A tryptophan carried on a helix was the most distinctive residue of this site on an archaeal NYN domain-containing protein. The helical surface also presented valines, alanines, an isoleucine and a proline, with charged side chains around them. The binder was a nanobody, altered one substitution at a time, each on the best design so far, called the parent. All structures and binding outcomes here came from computation rather than experiment.

Target sequence: MTGRAAVFIDNGYLSKVSPEGTKIDFEKFSDEACEGRERLRTYFYDCMPYQSDPPTEEERRRYAQYCKFRDIMEGLPRFQMRFGRLQKGIGETFEQKRVDILLAVDLVKLSWTGQIRYATVVTGDSDFVPAVDAAKDAGVIVTLYYSKKAAHNELLSAVDERREMDEEFFERIQRD

Starting nanobody: EVQLVESGGGLVQAGGSLRLSCVASGITNSVFFRAWYRQPPGNERDWVATILNDKTRYADSVKGRFTVSRDNAKNTLYLQMNSLEPEDTATYYCWDILRDIWGQGTLVTVSS

Predicted complex (target, then binder):
Amino acid sequence: MTGRAAVFIDNGYLSKVSPEGTKIDFEKFSDEACEGRERLRTYFYDCMPYQSDPPTEEERRRYAQYCKFRDIMEGLPRFQMRFGRLQKGIGETFEQKRVDILLAVDLVKLSWTGQIRYATVVTGDSDFVPAVDAAKDAGVIVTLYYSKKAAHNELLSAVDERREMDEEFFERIQRD
Amino acid sequence: EVQLVESGGGLVQAGGSLRLSCVASGITNSVFFRAWYRQPPGNERDWVATILNDKTRYADSVKGRFTVSRDNAKNTLYLQMNSLEPEDTATYYCWDILRDIWGQGTLVTVSS
């Protein structure tokens, strides 16, 4: 129970694996994810909703709704939002970029500067394995919160601890 | 006092190649965690590639054309850029992630 924990939430992953209609209480989530350790900070990685030029009415409504969510999240104690950028993809689509890089940078930097002893990472992408390995090399204990709906065996094997986010888990961390 | 100095930029025709270097001084730790970013004219700085020790990652726009490598003895990060396109025109920056230090950049101009 010595040393501080940080929580790293890839919201693209979390929103994909969450049951439809789930309204997550991110303070409850963060408290559970620290597993009794003092929380340094929760990092929340996302992208702002896409807006065309000029934006459609639907795009403006989604963006405004997201800004309200962002304001609420930025008001939570020891929460830090990190935003990636949209880049043009194949067929006029836009891909979320830099979210995984932002997470990897924060995880490795906090680990090697001695700010944390515990890291809880919420993702399913095996591209994080090198960052997990680097954090572990710094002596940080890495816990993965994952869903069986979307998890890679390489990532599951790379972390120190694993916690499945099943239906019961999502019920516990819902807003009242 | 840590410094990063990029070099190797210049003017090149489309289809050509350049090798950029980033020499660091005053760095002594065992984790090599650095990145290349670029800033096209009139645009924001974009991620190009990252190296964490021996593991490399690349932006989709440069995969297969750009290669990152390092020389520990010279404390140098390299970016080999092949099959250059006009869209690769930018100032290229080296970032030491742990120390949060950037070089001053080196300009690459790709003419059609």

Residues are numbered sequentially along each chain, not by an antibody scheme.

## Round 1: I97N

Ile97, in the binder's CDR3, rested against target Val105 and was replaced by asparagine. The mutant was classified as strongly affinity-reducing in the prediction, and the parent was kept. No reliable binding geometry emerged. Asparagine is close to isoleucine in size, but its amide needs hydrogen-bond partners, which a valine side chain cannot supply. That mismatch was the likely cause.

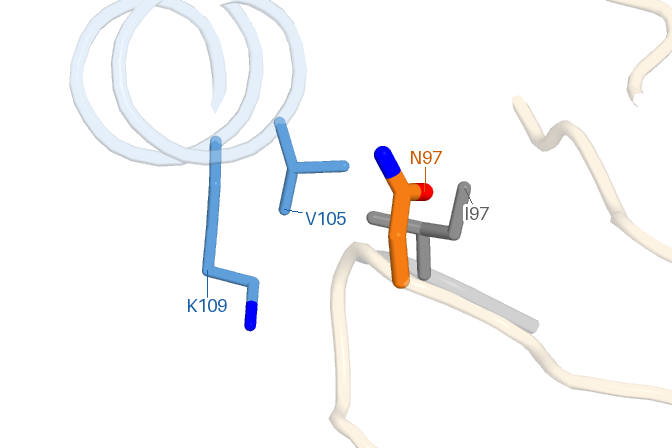
I97N laid onto the parent's pose, with the old side chain in gray, the new one in orange and target Val105 and Lys109 in blue. Each close-up shows one of several predicted models, with close polar atoms joined by dashes; the text goes by what most predictions agree on, which may be fewer bonds.

## Round 2: L98D

Aspartate replaced CDR3 Leu98, which lay against target Lys109 and Trp112. The substitution seemed to hurt predicted binding severely and was dropped. The variant could not be placed with confidence. Although a lysine might appear to invite an acid, the leucine had probably been using its hydrocarbon stem and the tryptophan ring, surfaces poorly suited to a carboxylate.

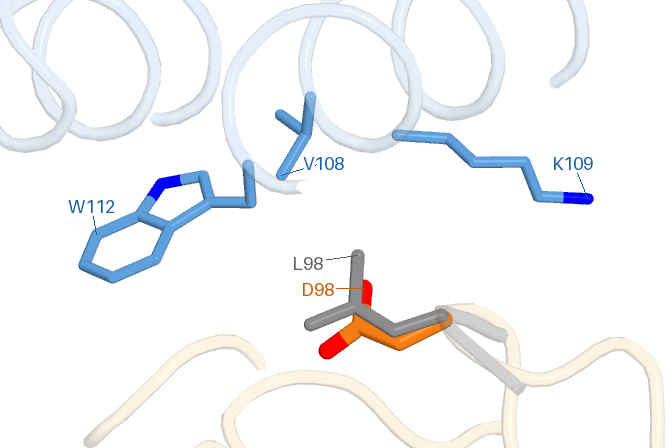
L98D laid onto the parent's pose, beside target Val108, Lys109 and Trp112.

## Round 3: V31S

Val31 of CDR1, another partner of target Trp112, was changed to serine. With V31S in place, predicted binding fell steeply, and the parent stood. The model offered no dependable complex. A smaller, polar side chain presumably left the indole ring without the nonpolar cover that valine had given it.

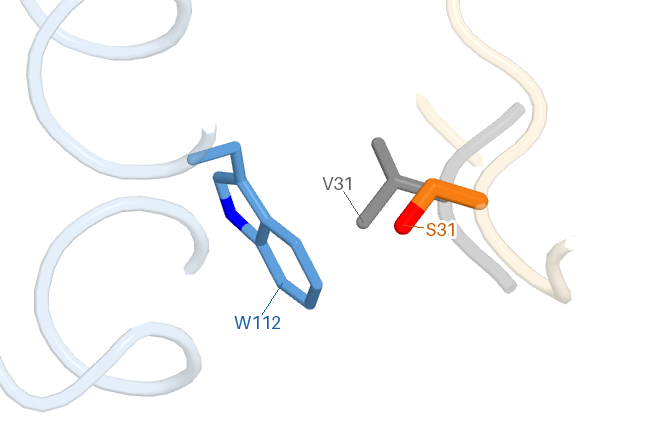
V31S superimposed on the parent's pose, with target Trp112.

## Round 4: F33I

Phe33 of CDR1, which covered target Val105 and Val108, became isoleucine. The F33I variant was predicted to bind the target far worse and was set aside. Its position on the target was uncertain. Both residues are hydrophobic, so the loss pointed to shape: a short, branched chain may have been unable to span the helical surface as a flat ring did.

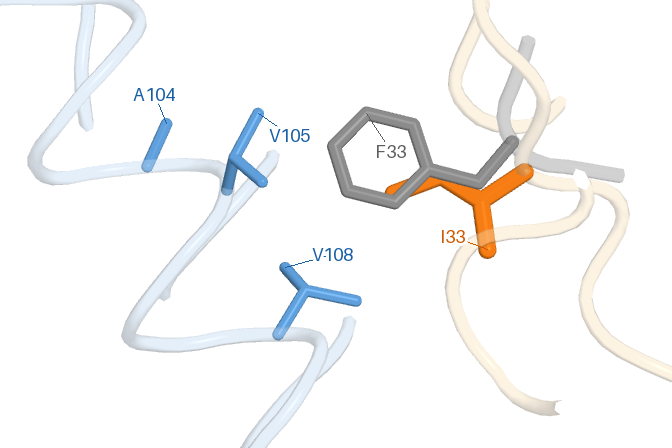
F33I with target Ala104, Val105 and Val108.

## Round 5: I97K

Lysine was put in place of binder Ile97, the neighbour of target Val105. The computation classed this mutant as strongly affinity-reducing, leaving the starting design as parent. No trustworthy arrangement was found. Lysine has a long hydrocarbon stem, but it ends in a charge that is costly to shield from water. As with asparagine, polarity beside the valine was the probable fault.

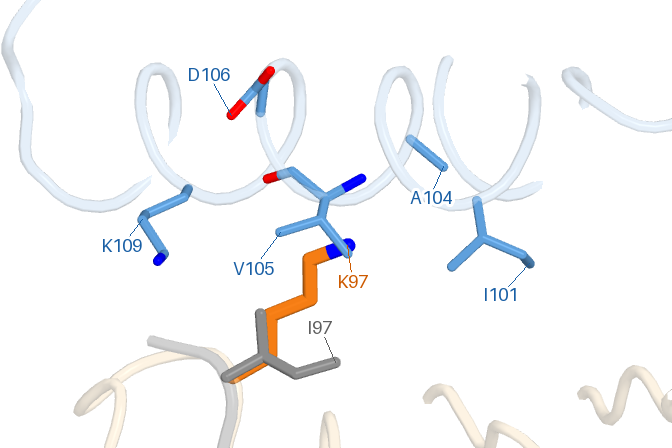
I97K laid onto the parent's pose, among target Ile101, Ala104, Val105, Asp106 and Lys109.

## Round 6: L98I

Binder Leu98, in contact with target Lys109 and Trp112, was exchanged for its isomer isoleucine. This seemed to help predicted binding, and the variant became the parent. Ile98 kept the tryptophan contact and met target Val108 in place of Lys109. The binder's Asp100 now leaned on that lysine, while binder Glu44 ceased to pack against target Arg85. Moving the branch nearer the backbone may have improved the fit to the helix while preserving nonpolar character.

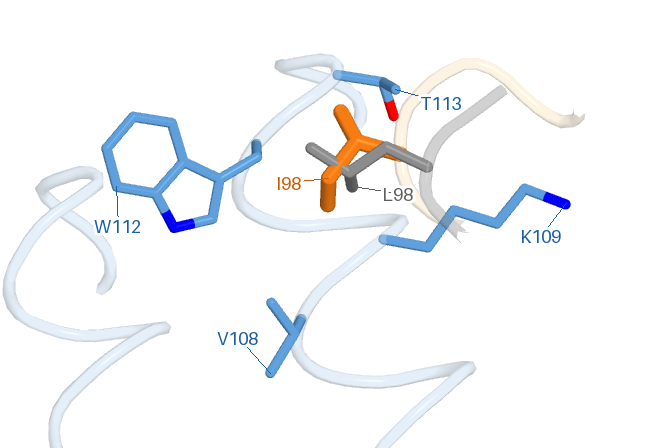
L98I with target Val108, Lys109, Trp112 and Thr113.

## Round 7: R57Q

Glutamine replaced Arg57 of CDR2, which in the new parent lay along target Ile101 and formed a salt bridge with target Asp127. With R57Q in place, modelled binding fell, so arginine stayed. Gln57 made a hydrogen bond to the backbone of Asp127. Elsewhere, binder Phe33 left target Ala104 and Val105 and reached Trp112, and binder Leu52 lost target Ala134. A neutral hydrogen bond apparently did not make up for the charge pair and the packing of arginine's longer chain.

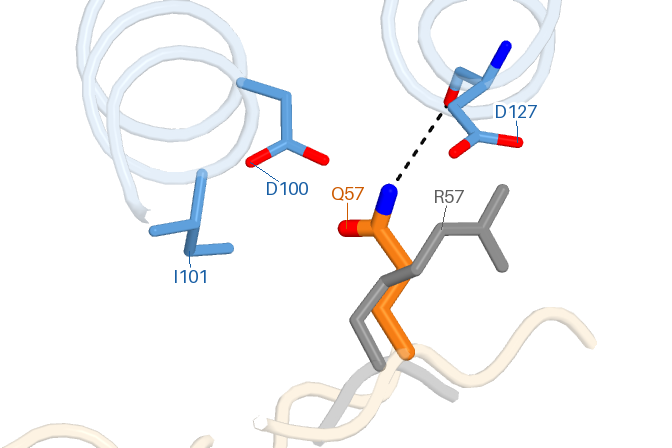
R57Q with target Asp100, Ile101 and Asp127.

## Round 8: L52V

Leu52 of CDR2 sat against target Pro130, Ala131 and Ala134, and was shortened to valine. This variant was expected to bind far worse and was not retained. No convincing complex was obtained. Proline and alanine project only a little from a helix, so their partner must supply the reach, and valine probably fell short.

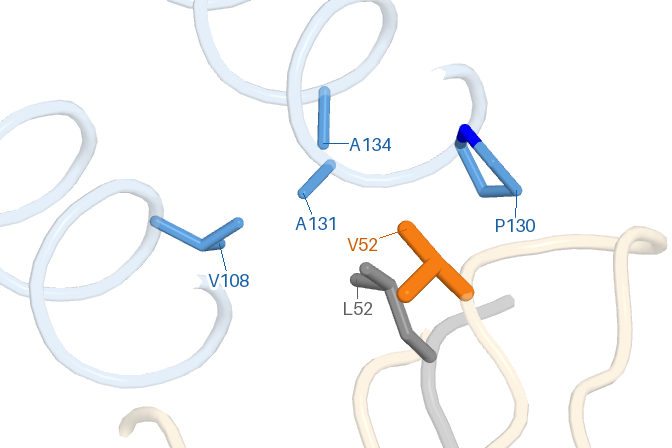
L52V with target Val108, Pro130, Ala131 and Ala134.

## Round 9: F33S

Serine was substituted for binder Phe33, then touching target Ala104, Val105 and Val108. The mutant's predicted class was affinity-reducing, and the parent remained. The nanobody adopted a different pose, in which Ser33 had no consistent partner. Removing the ring likely took away a surface that helped set the orientation. The contacts did not explain why serine cost less than isoleucine had.

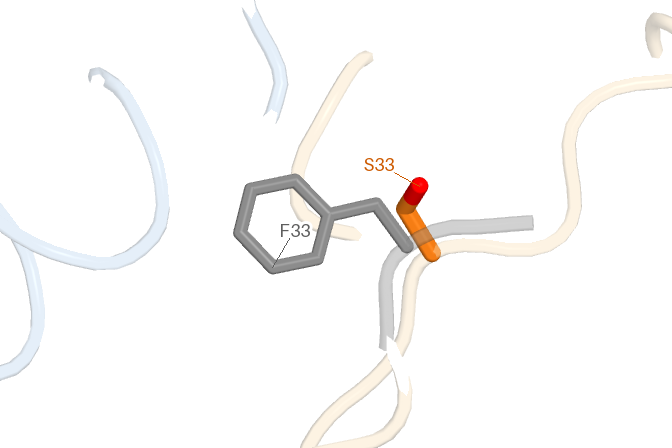
F33S with the parent laid onto the variant's pose and no target residue near enough to be drawn.

## Round 10: V31F

Binder Val31, beside target Trp112, was enlarged to phenylalanine. The change appeared to do great harm to computed binding and was discarded. The variant had no well-defined placement. Aromatic rings can stack favorably, but only with suitable room and orientation. Taken with the serine result, this suggested that the position needed a side chain both nonpolar and compact.

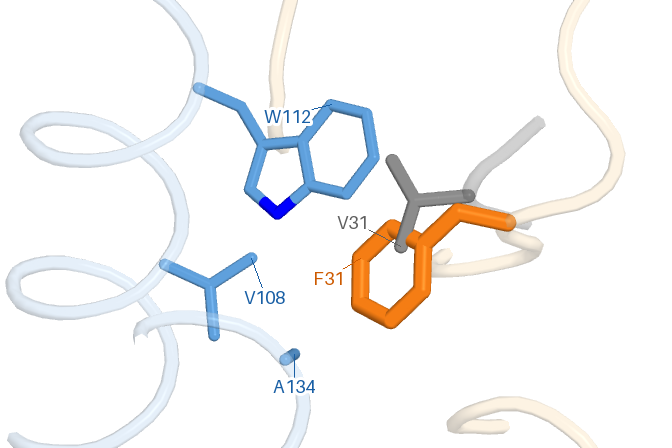
V31F with target Val108, Trp112 and Ala134.

## Round 11: K55N

Lys55 of CDR2, which touched target Pro130, was changed to asparagine. With K55N in place, predicted binding rose, and the substitution was carried forward alongside L98I. Asn55 still met the proline, while the binder's Asp100 no longer packed against target Lys109. These contacts gave no clear reason for the gain. Possibly a shorter, neutral residue served equally well without confining a flexible lysine that had no acidic partner on the target.

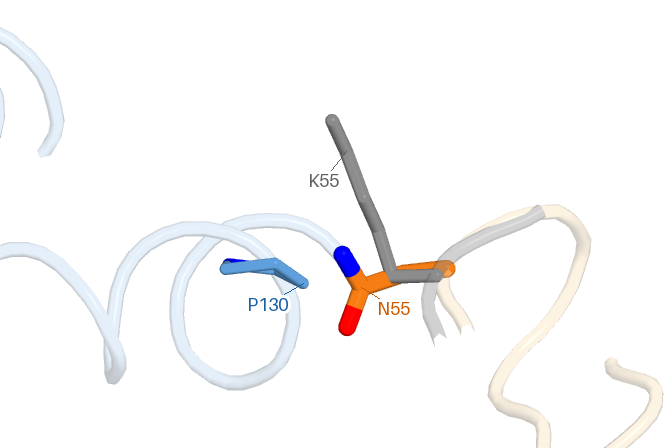
K55N with target Pro130.

## Round 12: R57L

Leucine replaced binder Arg57, which now formed salt bridges with target Asp100 and Asp127 and lay against Ile101 and Asp127. The R57L variant bound worse in the model and was passed over. Leu57 only grazed target Ile101, Asp127 and Pro130. Binder Phe33 traded target Ala104 and Val105 for Trp112 and Ala134, binder Leu52 lost Ala134, and binder Glu44 gained a salt bridge to target Arg85. The resemblance to R57Q suggested that arginine both paired with the acids and helped keep neighbouring contacts in register.

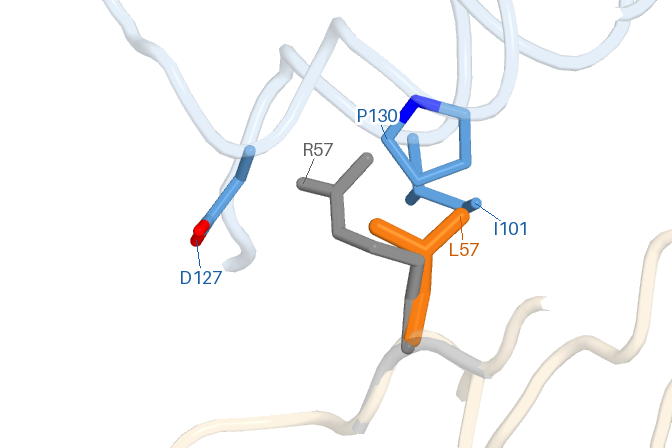
R57L with the parent laid onto the variant's pose, showing target Ile101, Asp127 and Pro130.

## Round 13: T50D

Thr50 of CDR2, which made only glancing contact with target Ile101, became aspartate. This mutant was predicted to be strongly affinity-reducing, and threonine was kept. The nanobody took up another pose, with Asp50 against target Arg60 in a salt bridge. A carboxylate was probably unwelcome near the isoleucine in the original orientation, and a charge pair formed elsewhere did not appear to compensate.

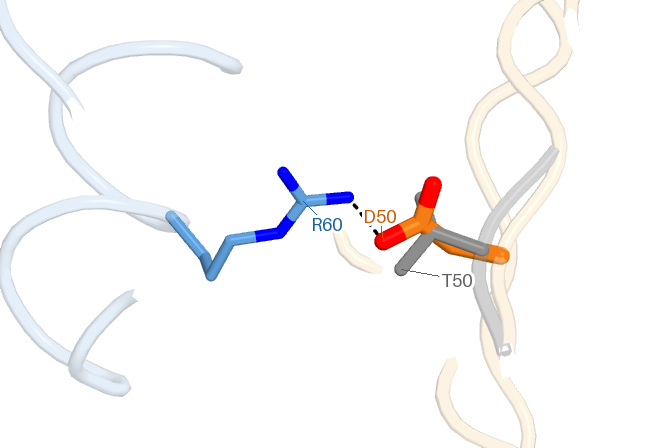
T50D with the parent laid onto the variant's pose, showing target Arg60.

## Round 14: F33I

Isoleucine again replaced binder Phe33, this time in the parent carrying L98I and K55N, where the ring covered target Ala104, Val105 and Val108. It seemed to hurt predicted binding badly and was rejected. As before, no credible geometry resulted. The substitutions acquired in the meantime had apparently not relieved the need for the ring.

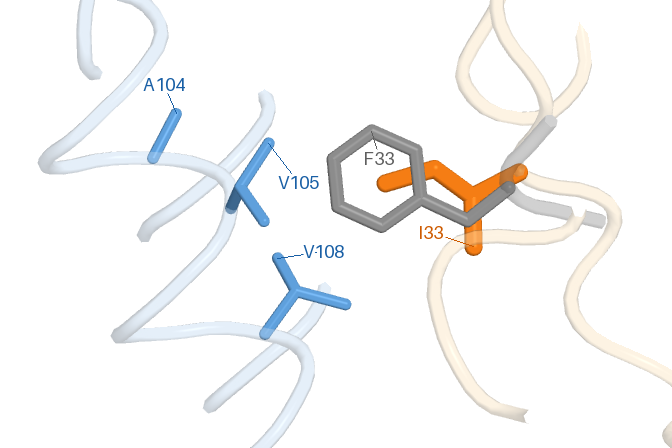
F33I beside target Ala104, Val105 and Val108.

## Round 15: L52I

Binder Leu52, now spanning target Val108, Pro130, Ala131 and Ala134, was changed to isoleucine. With L52I in place, computed binding fell sharply, and the parent was unchanged. Ile52 retained only Pro130 and Ala131. Binder Thr50 settled against target Ile101, while binder Arg57 lost that contact. Like valine, isoleucine branches close to the backbone, which probably kept it from covering the whole patch. The exchange favored at binder position 98 thus did not transfer to this setting.

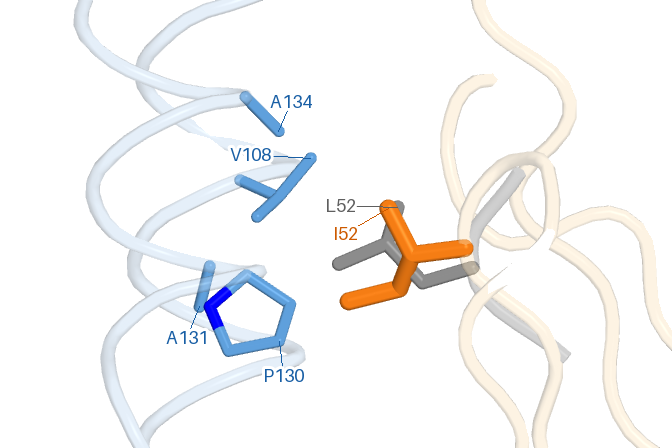
L52I with target Val108, Pro130, Ala131 and Ala134.

## Round 16: L52M

Methionine was tried in place of the same Leu52, facing target Val108, Pro130, Ala131 and Ala134. The variant was predicted to bind much worse, so leucine remained. Met52 reached all of these except Ala131, a change too modest to account readily for so large a loss. An unbranched, flexible chain may have fitted less snugly than leucine's forked tip and cost more to hold still.

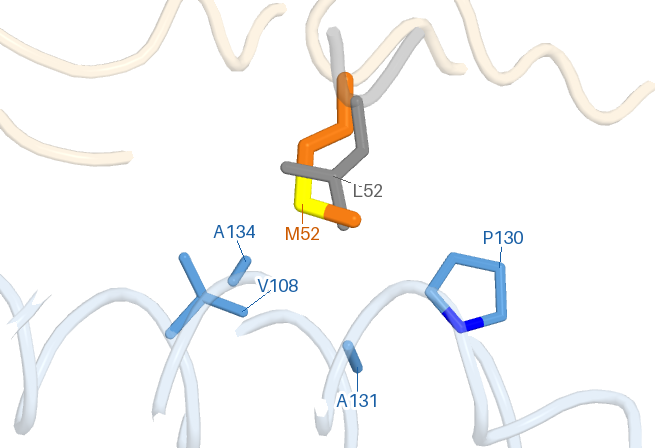
L52M beside target Val108, Pro130, Ala131 and Ala134.

## Round 17: I97W

Tryptophan replaced binder Ile97 against target Val105. The prediction classed the mutant as affinity-reducing, and it was not adopted. Trp97 kept the valine contact, but framework Asp46 lost its salt bridges to target Arg85 and Arg98, and binder Arg57 parted from target Ile101. A largely nonpolar ring seemed more tolerable here than asparagine or lysine, although its bulk may have shifted the nanobody enough to disturb other contacts.

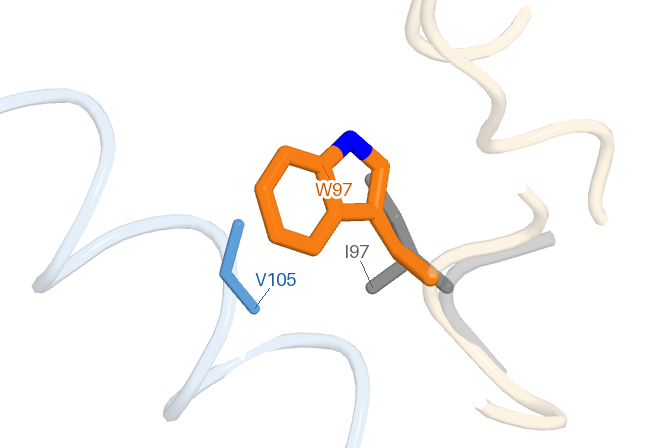
I97W with target Val105.

## Round 18: I98E

Binder Ile98, which in this parent touched target Val108, Lys109 and Trp112, was changed to glutamate. The substitution seemed very damaging to modelled binding, and isoleucine stayed. The complex could not be modelled reliably. Glutamate reaches farther than aspartate yet fared similarly, suggesting that the difficulty lay in bringing a charge against the valine and tryptophan, even with a lysine nearby.

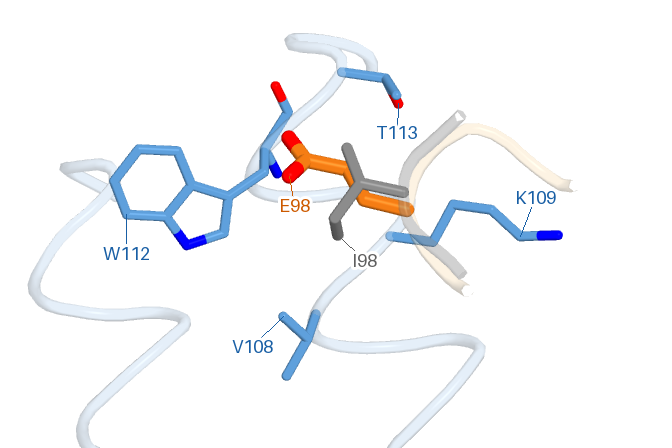
I98E laid onto the parent's pose, with target Val108, Lys109, Trp112 and Thr113.

## The resulting design

The best design carried L98I and K55N. It was predicted to bind far better than the starting nanobody, with moderate confidence in the modelled interface.

Final nanobody: EVQLVESGGGLVQAGGSLRLSCVASGITNSVFFRAWYRQPPGNERDWVATILNDNTRYADSVKGRFTVSRDNAKNTLYLQMNSLEPEDTATYYCWDIIRDIWGQGTLVTVSS

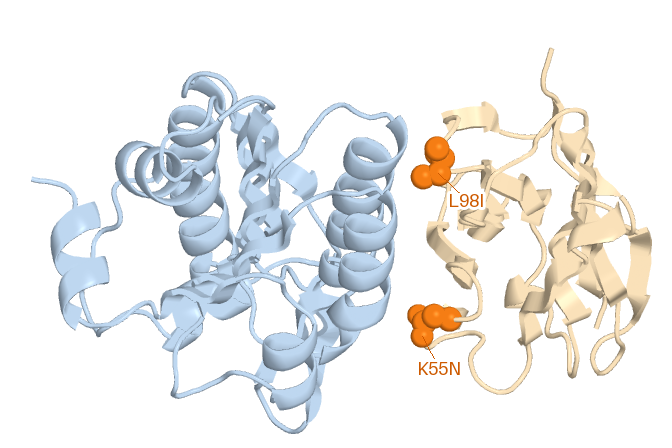
The whole final complex, with the target in pale blue, the binder in pale orange and the side chains from K55N and L98I as orange spheres.

## What the target favored

The predictions favored closely fitted nonpolar side chains over the target's helices. Target Trp112 was best served by the compact Val31 and Ile98 of the binder. Target Ala104, Val105 and Val108 called for the ring of binder Phe33, with a medium-sized aliphatic residue at binder position 97 also meeting Val105. The patch around target Pro130 preferred leucine at binder position 52, even over its close relatives, and asparagine over lysine at position 55.

Charge pairs complemented this core. Binder Arg57, reaching target Asp100 and Asp127, was favored over both neutral replacements. The final model also paired binder Asp46 with target Arg85 and Arg98, binder Asp60 with target Lys97, and binder Asp100 with target Lys109. Binder Trp47 lay against target Arg98 and Ile101, and binder Trp95 against Val105, but these aspartates and tryptophans were never varied.

On the binder, the predictions argued against acids at positions 50 and 98, polar replacements at 31, 33 and 97, and large aromatic rings at 31 and 97. At 33 and 52, hydrophobicity alone was not enough, and the models favored keeping the particular length and shape of the original side chain.